# Substitutions in a minibinder against prefoldin subunit 2

The target is prefoldin subunit 2 from Fungi incertae sedis.

Target sequence: MSTEVVSGANVTPKLSNQETISQFNTMKQELQAIAQKIGELELERDEYQLVIETISPLNGDRKCFRLIGGVLVERTVQDVLPAVKQNMDGIMTLIKQLATSYKKREEEAEAFKQKYNIKIKA

Starting binder: GAREALEELARKLRELGYDVLIVPARLLTPDGEPAYLIVIHNKKGGKEDTGIGIVPEKAVEKFAELMEKTAEEEDDIEEAVRLVMKELAQ

A model of the two together, with the target as the first chain:
Amino acid sequence: MSTEVVSGANVTPKLSNQETISQFNTMKQELQAIAQKIGELELERDEYQLVIETISPLNGDRKCFRLIGGVLVERTVQDVLPAVKQNMDGIMTLIKQLATSYKKREEEAEAFKQKYNIKIKA
Amino acid sequence: GAREALEELARKLRELGYDVLIVPARLLTPDGEPAYLIVIHNKKGGKEDTGIGIVPEKAVEKFAELMEKTAEEEDDIEEAVRLVMKELAQ
């Protein structure tokens, strides 16, 4: 049916029960993925914090060894410590951004659940 | 993989009396090459008995192999890291 002025009605079709449950499950899976990423970043942040605590007390002239293009490059704690701190700051910023996104998406998923009266079946 | 080789090295070094910290160092490389920052501290020494290396991911397995052997022979962990990193340089 058809070719009628029905185009306006087709712009906002209601979701079937199956489509609604599938969409909600997708929203839940996205939340789980974000939470997992936050957890991974929190562990990485903690590891960086331990590194900073370990190397900060060292004399700034202490040697740090790295390879760049197969060539040995000698750096110092004074050179490396700010870069390590900058990396940890970047991790902390990303955690904050993901936490904000998580909260927003969690509210959206709850609103979707209430709007369509979704019941979770085993 | 590279992280697994480092974790195995860390286990062996801890048996020898070292503390070992391993973090990804992707943002510490100029080209974004995957790498690890590795900090090894001799528990029996003072704070200054610490070796620090930044090892590209592609070199990690060889680093771990050489480091295991060198740490058994060299009591100065900073020198042990230097010797291993020098050997890796080609």

None of these binders has been made or assayed; all structures and binding effects are predictions.

## The central strands and flanking loops

The first mutant makes the binder substitutions L28F, V39P, P56V and E78K. In the starting design, our incumbent, L28 touches target R66, A83 and N87, V39 meets target V51 and I55, P56 meets target L67, and E78 forms a salt bridge with target R62. Predicted effect on binding: severe impairment. No reliable pose emerges. Proline may disrupt the strand and lysine may repel target R62, but neither is isolated.

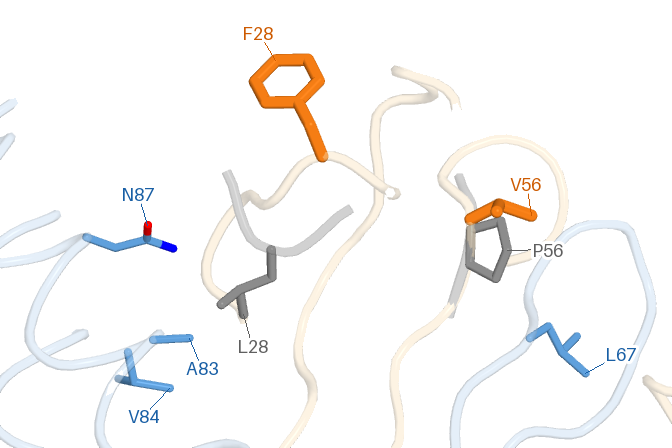
L28F and P56V, overlaid on the earlier pose near target L67, A83, V84 and N87, with old side chains gray, new ones orange and target residues blue. The close-ups each come from a single predicted structure, whose polar contacts are dashed; the text counts only contacts that most of the models share.

Next come R3Q, V23D, I54M and Q90F. Binder R3 pairs with target E47, V23 rests against target E47, Y48 and V51, I54 bonds to the backbone of target F65 and L67, and Q90 to that of target G70. With these substitutions, the binder is predicted to hold the target far less firmly. Its placement becomes uncertain. One plausible cost is an aspartate in a partly nonpolar patch beside target E47.

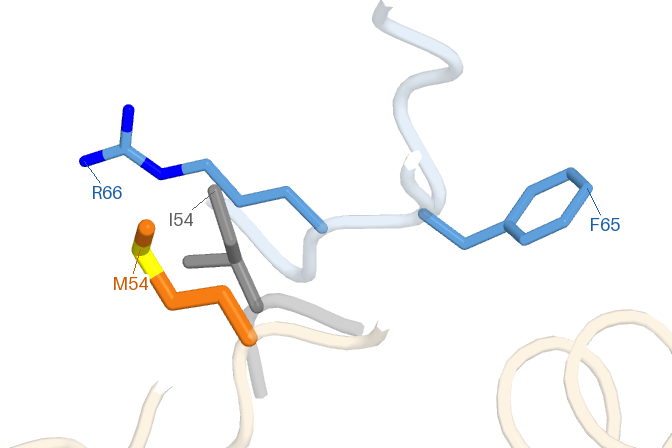
I54M beside target F65 and R66.

I22W, D49S, E78D and L88E follow. Binder I22 and D49 graze target E47 and R62 respectively, E78 engages target R62 and the K63 backbone, and L88 meets target L67. Predicted binding change: essentially none, so the incumbent stays. Binder D78 keeps the salt bridge and E88 still reaches target L67. New packing on target T54, L72 and V80 may offset polar contacts lost elsewhere.

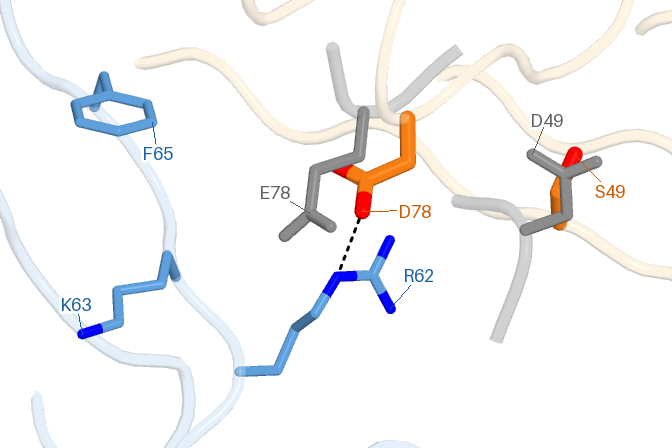
E78D and D49S near target R62, K63 and F65.

## Helix 3 and the surroundings of target R62

Another mutant combines K47R, E78R, L88E and A89W. Binder K47 skims target P57 and L58, E78 pairs with target R62, and L88 and A89 cover target L67 and L72. In this variant, the modelled association is weaker than in the incumbent. Binder R78 puts positive charge beside target R62, a likely penalty, while E88 disengages and W89 takes its place on target L67.

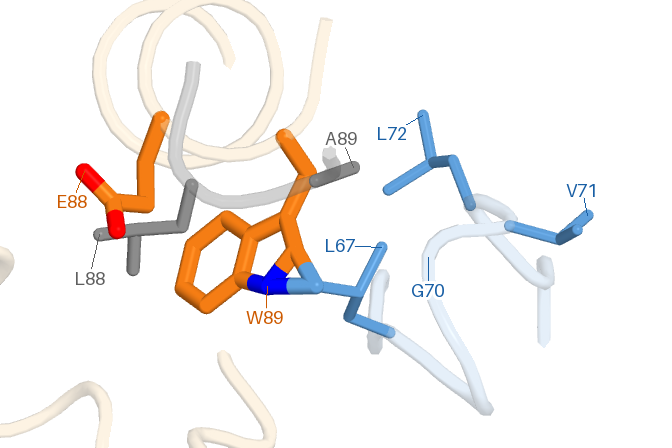
A89W and L88E with target L67, G70, V71 and L72.

E48R, E78M, V81I and R82D are tried together. Both binder glutamates form salt bridges with target R62, while binder R82 and, marginally, V81 touch target F65. Expected effect on binding: impairment. Binder R48 leaves the interface, M78 lies against target R62 and K63, and D82 retains target F65. Removing both acidic partners of that arginine at once may be the cost.

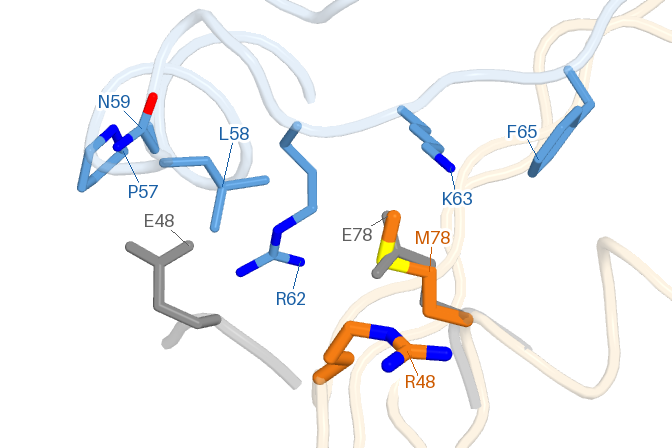
E78M and E48R near target L58, R62, K63 and F65.

E78D alone shortens the binder side chain that reaches target R62 and the K63 backbone. With it, the binder is predicted to hold less firmly. The salt bridge survives but the hydrogen bond does not, suggesting that charge cannot make up for lost reach. Its companions in the earlier mutant apparently compensate for this.

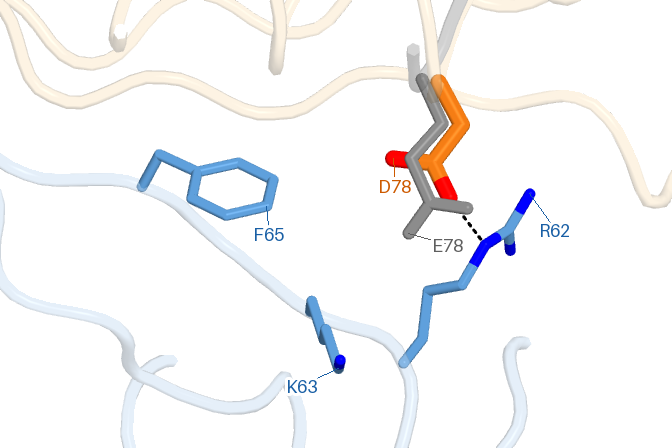
E78D beside target R62, K63 and F65.

L88F enlarges the binder leucine resting on target L67. Computed binding change: a decrease. The ring keeps that contact, while binder E78 loses its hydrogen bond to target K63. The added bulk may nudge helix 3.

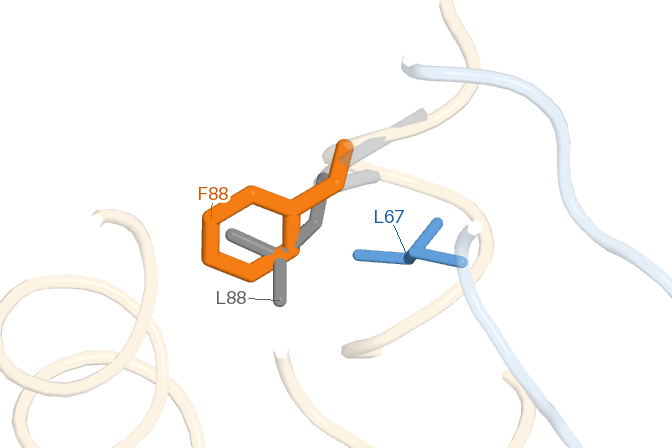
L88F against target L67.

D49N neutralizes a binder strand 3 residue that only brushes target R62. In this variant, predicted binding is stronger than in the incumbent, and D49N is carried forward. Binder N49 has no persistent target contact, H41 gains packing on target T54, and E48 loses a backbone hydrogen bond to target R62. These changes do not clearly explain the gain.

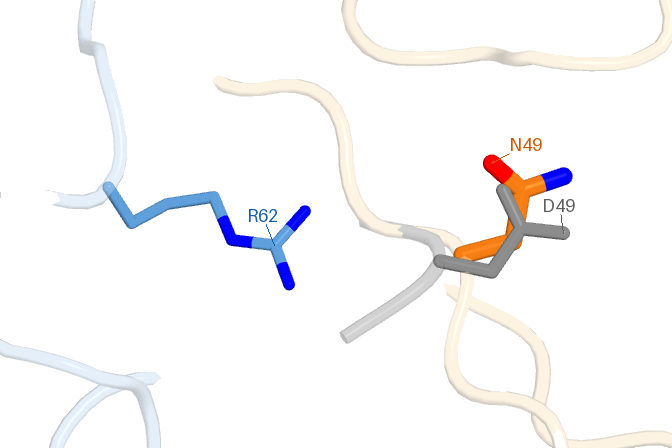
D49N near target R62.

## The sheet face and the strand pairing

L28M alters a binder loop residue that touches target A83 and V84 and makes a backbone hydrogen bond to target R66. Predicted effect: probably a wash, and the incumbent is unchanged. Binder M28 merely grazes target N87, but new contacts from binder A25 and R26 to target Y48 may compensate.

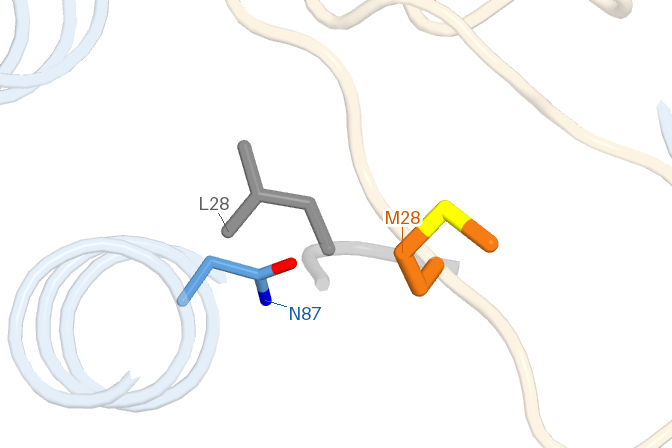
L28M near target N87, with the old binder overlaid on the new pose.

The next mutant carries L21N, H41Y, I54Q and L88F. Binder L21 covers target L50, V51 and T54, H41 shares target T54, I54 engages target F65 and R66, and L88 meets target L67. With these, the binder is expected to grip much less firmly. Binder N21 and Y41 lose contact, although Q54 preserves the backbone pairing. Uncovering the target helix may contribute, but the four effects cannot be separated.

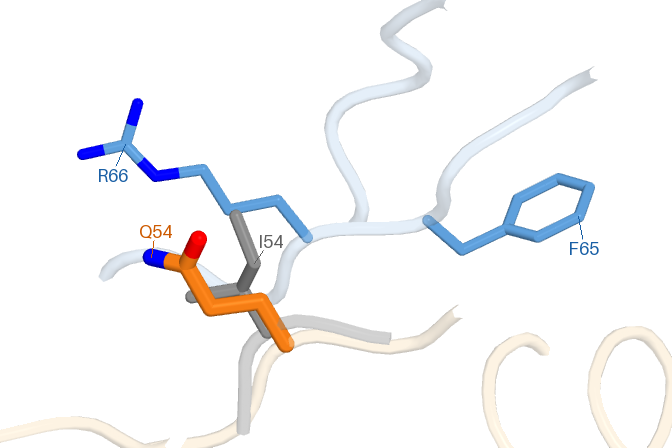
I54Q beside target F65 and R66.

I52L moves the branch point of a binder residue that touches target C64 and pairs with the backbone of target F65. Predicted binding change: none to speak of, so it is not adopted. Leucine also reaches target I55 and V77, a gain perhaps balanced by binder L28 losing target V84.

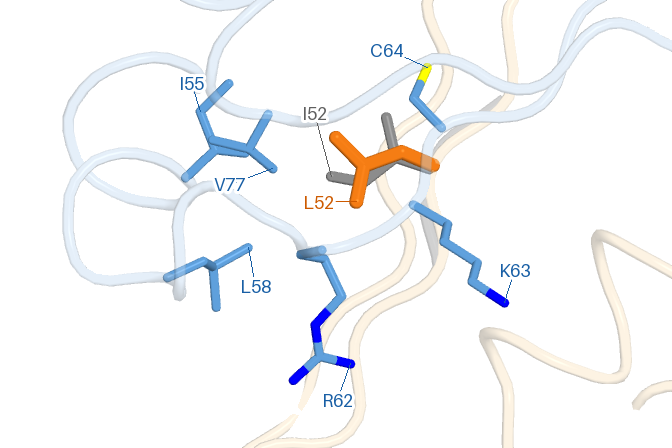
I52L among target I55, L58, R62, K63, C64 and V77.

E78Y replaces the binder glutamate engaging target R62 and K63. In this variant, modelled binding is about as strong as in the incumbent, which stays. Tyrosine lies against target R62, K63 and F65, so aromatic packing may substitute for the salt bridge.

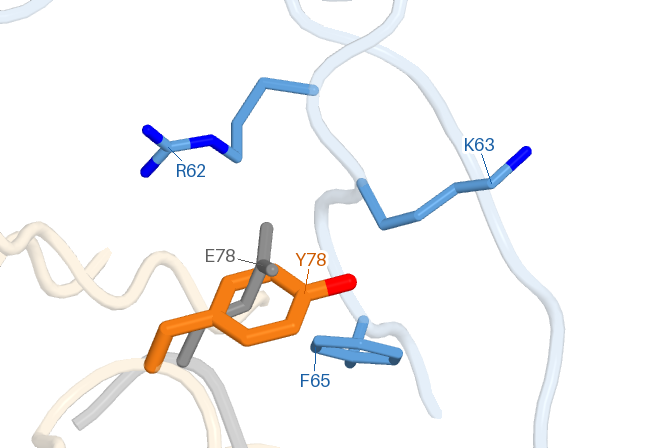
E78Y with target R62, K63 and F65.

I54L changes the binder strand residue that bonds to the backbone of target F65 and leans on target R66. Predicted effect: large impairment. The pairing persists, while binder L21 loses target V51 and T54. L28M tolerates a similar shift, so contacts alone do not explain this result. Isoleucine's beta branching may help maintain the strand's shape.

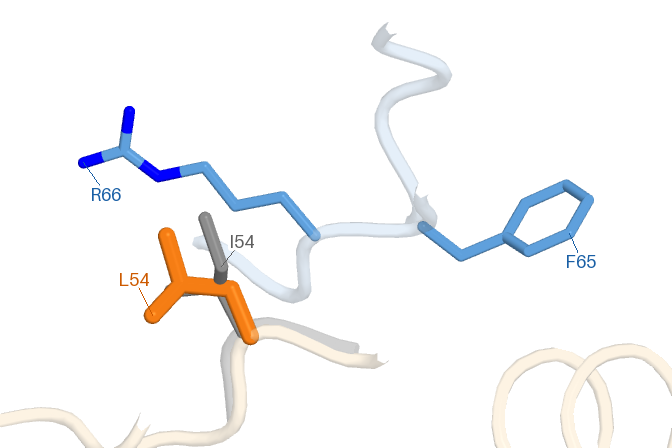
I54L beside target F65 and R66.

I22E, L37A, T50L and L88M come together. Binder I22 skims target E47, L37 skims target V51 and V84, T50 touches target L58 with a backbone hydrogen bond to target R62, and L88 meets target L67. With this set, the computed hold is far weaker. No dependable pose is available to interpret, though three strand substitutions could disturb the binder's own sheet.

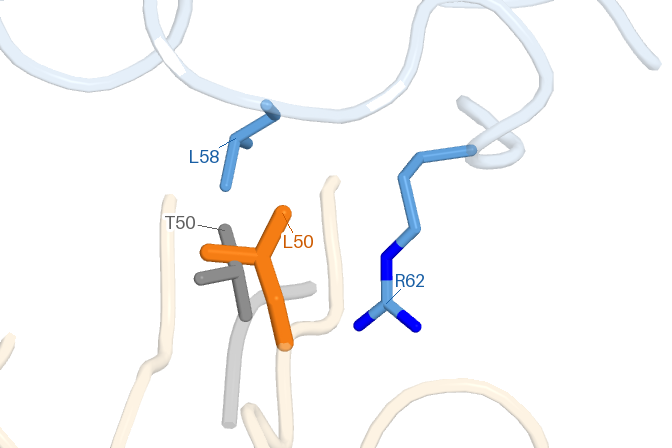
T50L near target L58 and R62.

L28M, I38V, I52L and A59N are combined. Binder L28 contacts target R66, A83 and V84, I52 contacts target C64 and F65, and I38 and A59 have no lasting target contact. Predicted binding change: an increase, making this mutant the incumbent. Binder M28 keeps the loop's contacts, L52 adds target I55, R62 and V77, N59 brushes target L67, and V38 remains off the interface. Fuller packing may help, but L28M and I52L are each neutral alone, and no single substitution can be credited.

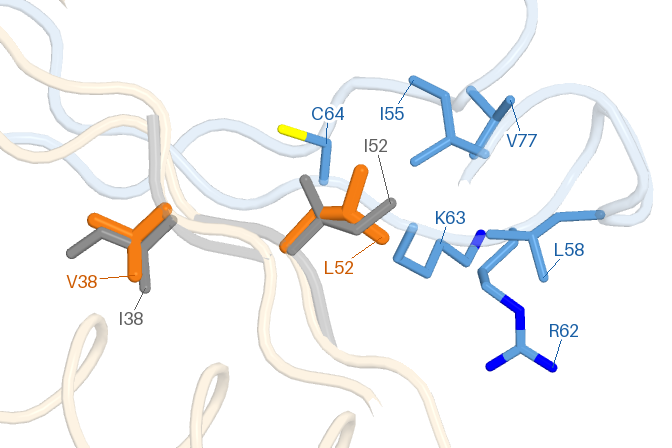
I52L and I38V, shown with target I55, R62, C64 and V77.

L21A, V23A, T29I and R82I follow. Binder L21 and V23 span target E47, Y48, L50, V51 and T54, T29 grazes target R66, and R82 lies on target F65. In this variant, predicted binding is weaker than in the incumbent. The alanines cover less of the target helix, and binder L52 loses its backbone bond to target F65. Smaller side chains may let the sheet settle differently.

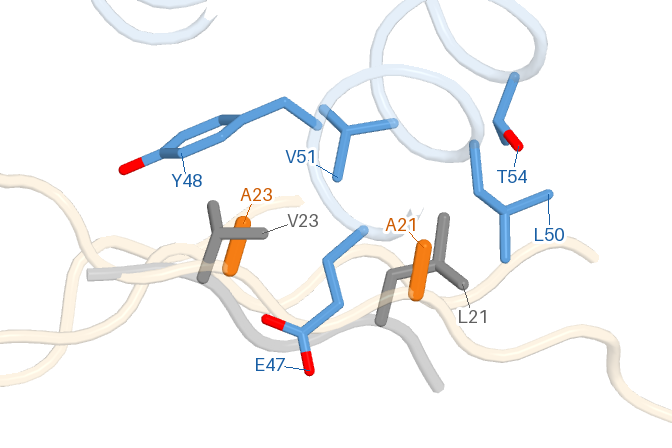
V23A and L21A against target E47, Y48, L50, V51 and T54.

## The whole interface

The best design by prediction carries L28M, I38V, D49N, I52L and A59N.

Final binder: GAREALEELARKLRELGYDVLIVPARLMTPDGEPAYLVVIHNKKGGKENTGLGIVPEKNVEKFAELMEKTAEEEDDIEEAVRLVMKELAQ

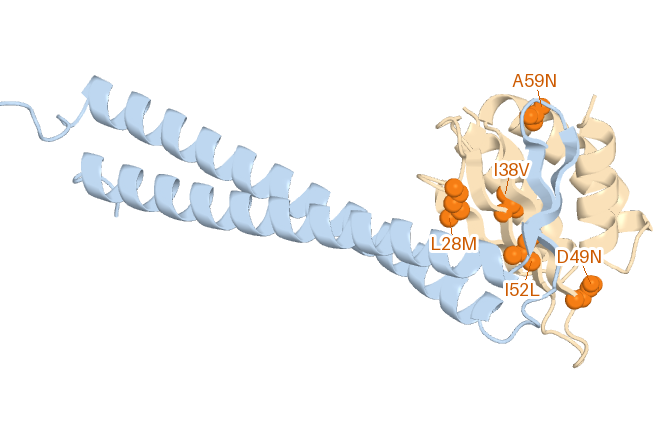
The final complex, with the target pale blue, the binder pale orange and substituted side chains as orange spheres.

The predictions favor a binder strand paired with the target backbone at F65, with isoleucine at binder position 54 and leucine or isoleucine at 52. Nonpolar binder L21, V23 and V39 cover the target helix from E47 to I55, and leucine or methionine at binder 28 meets target A83 and V84. Near target R62, the models prefer asparagine over aspartate at binder 49, and accept glutamate or tyrosine at binder 78.

Single substitutions argue against I54L, E78D and L88F. Less directly, the combined mutants suggest avoiding positive charge facing target R62, small or polar side chains at binder 21 and 23, and proline within the binder's sheet.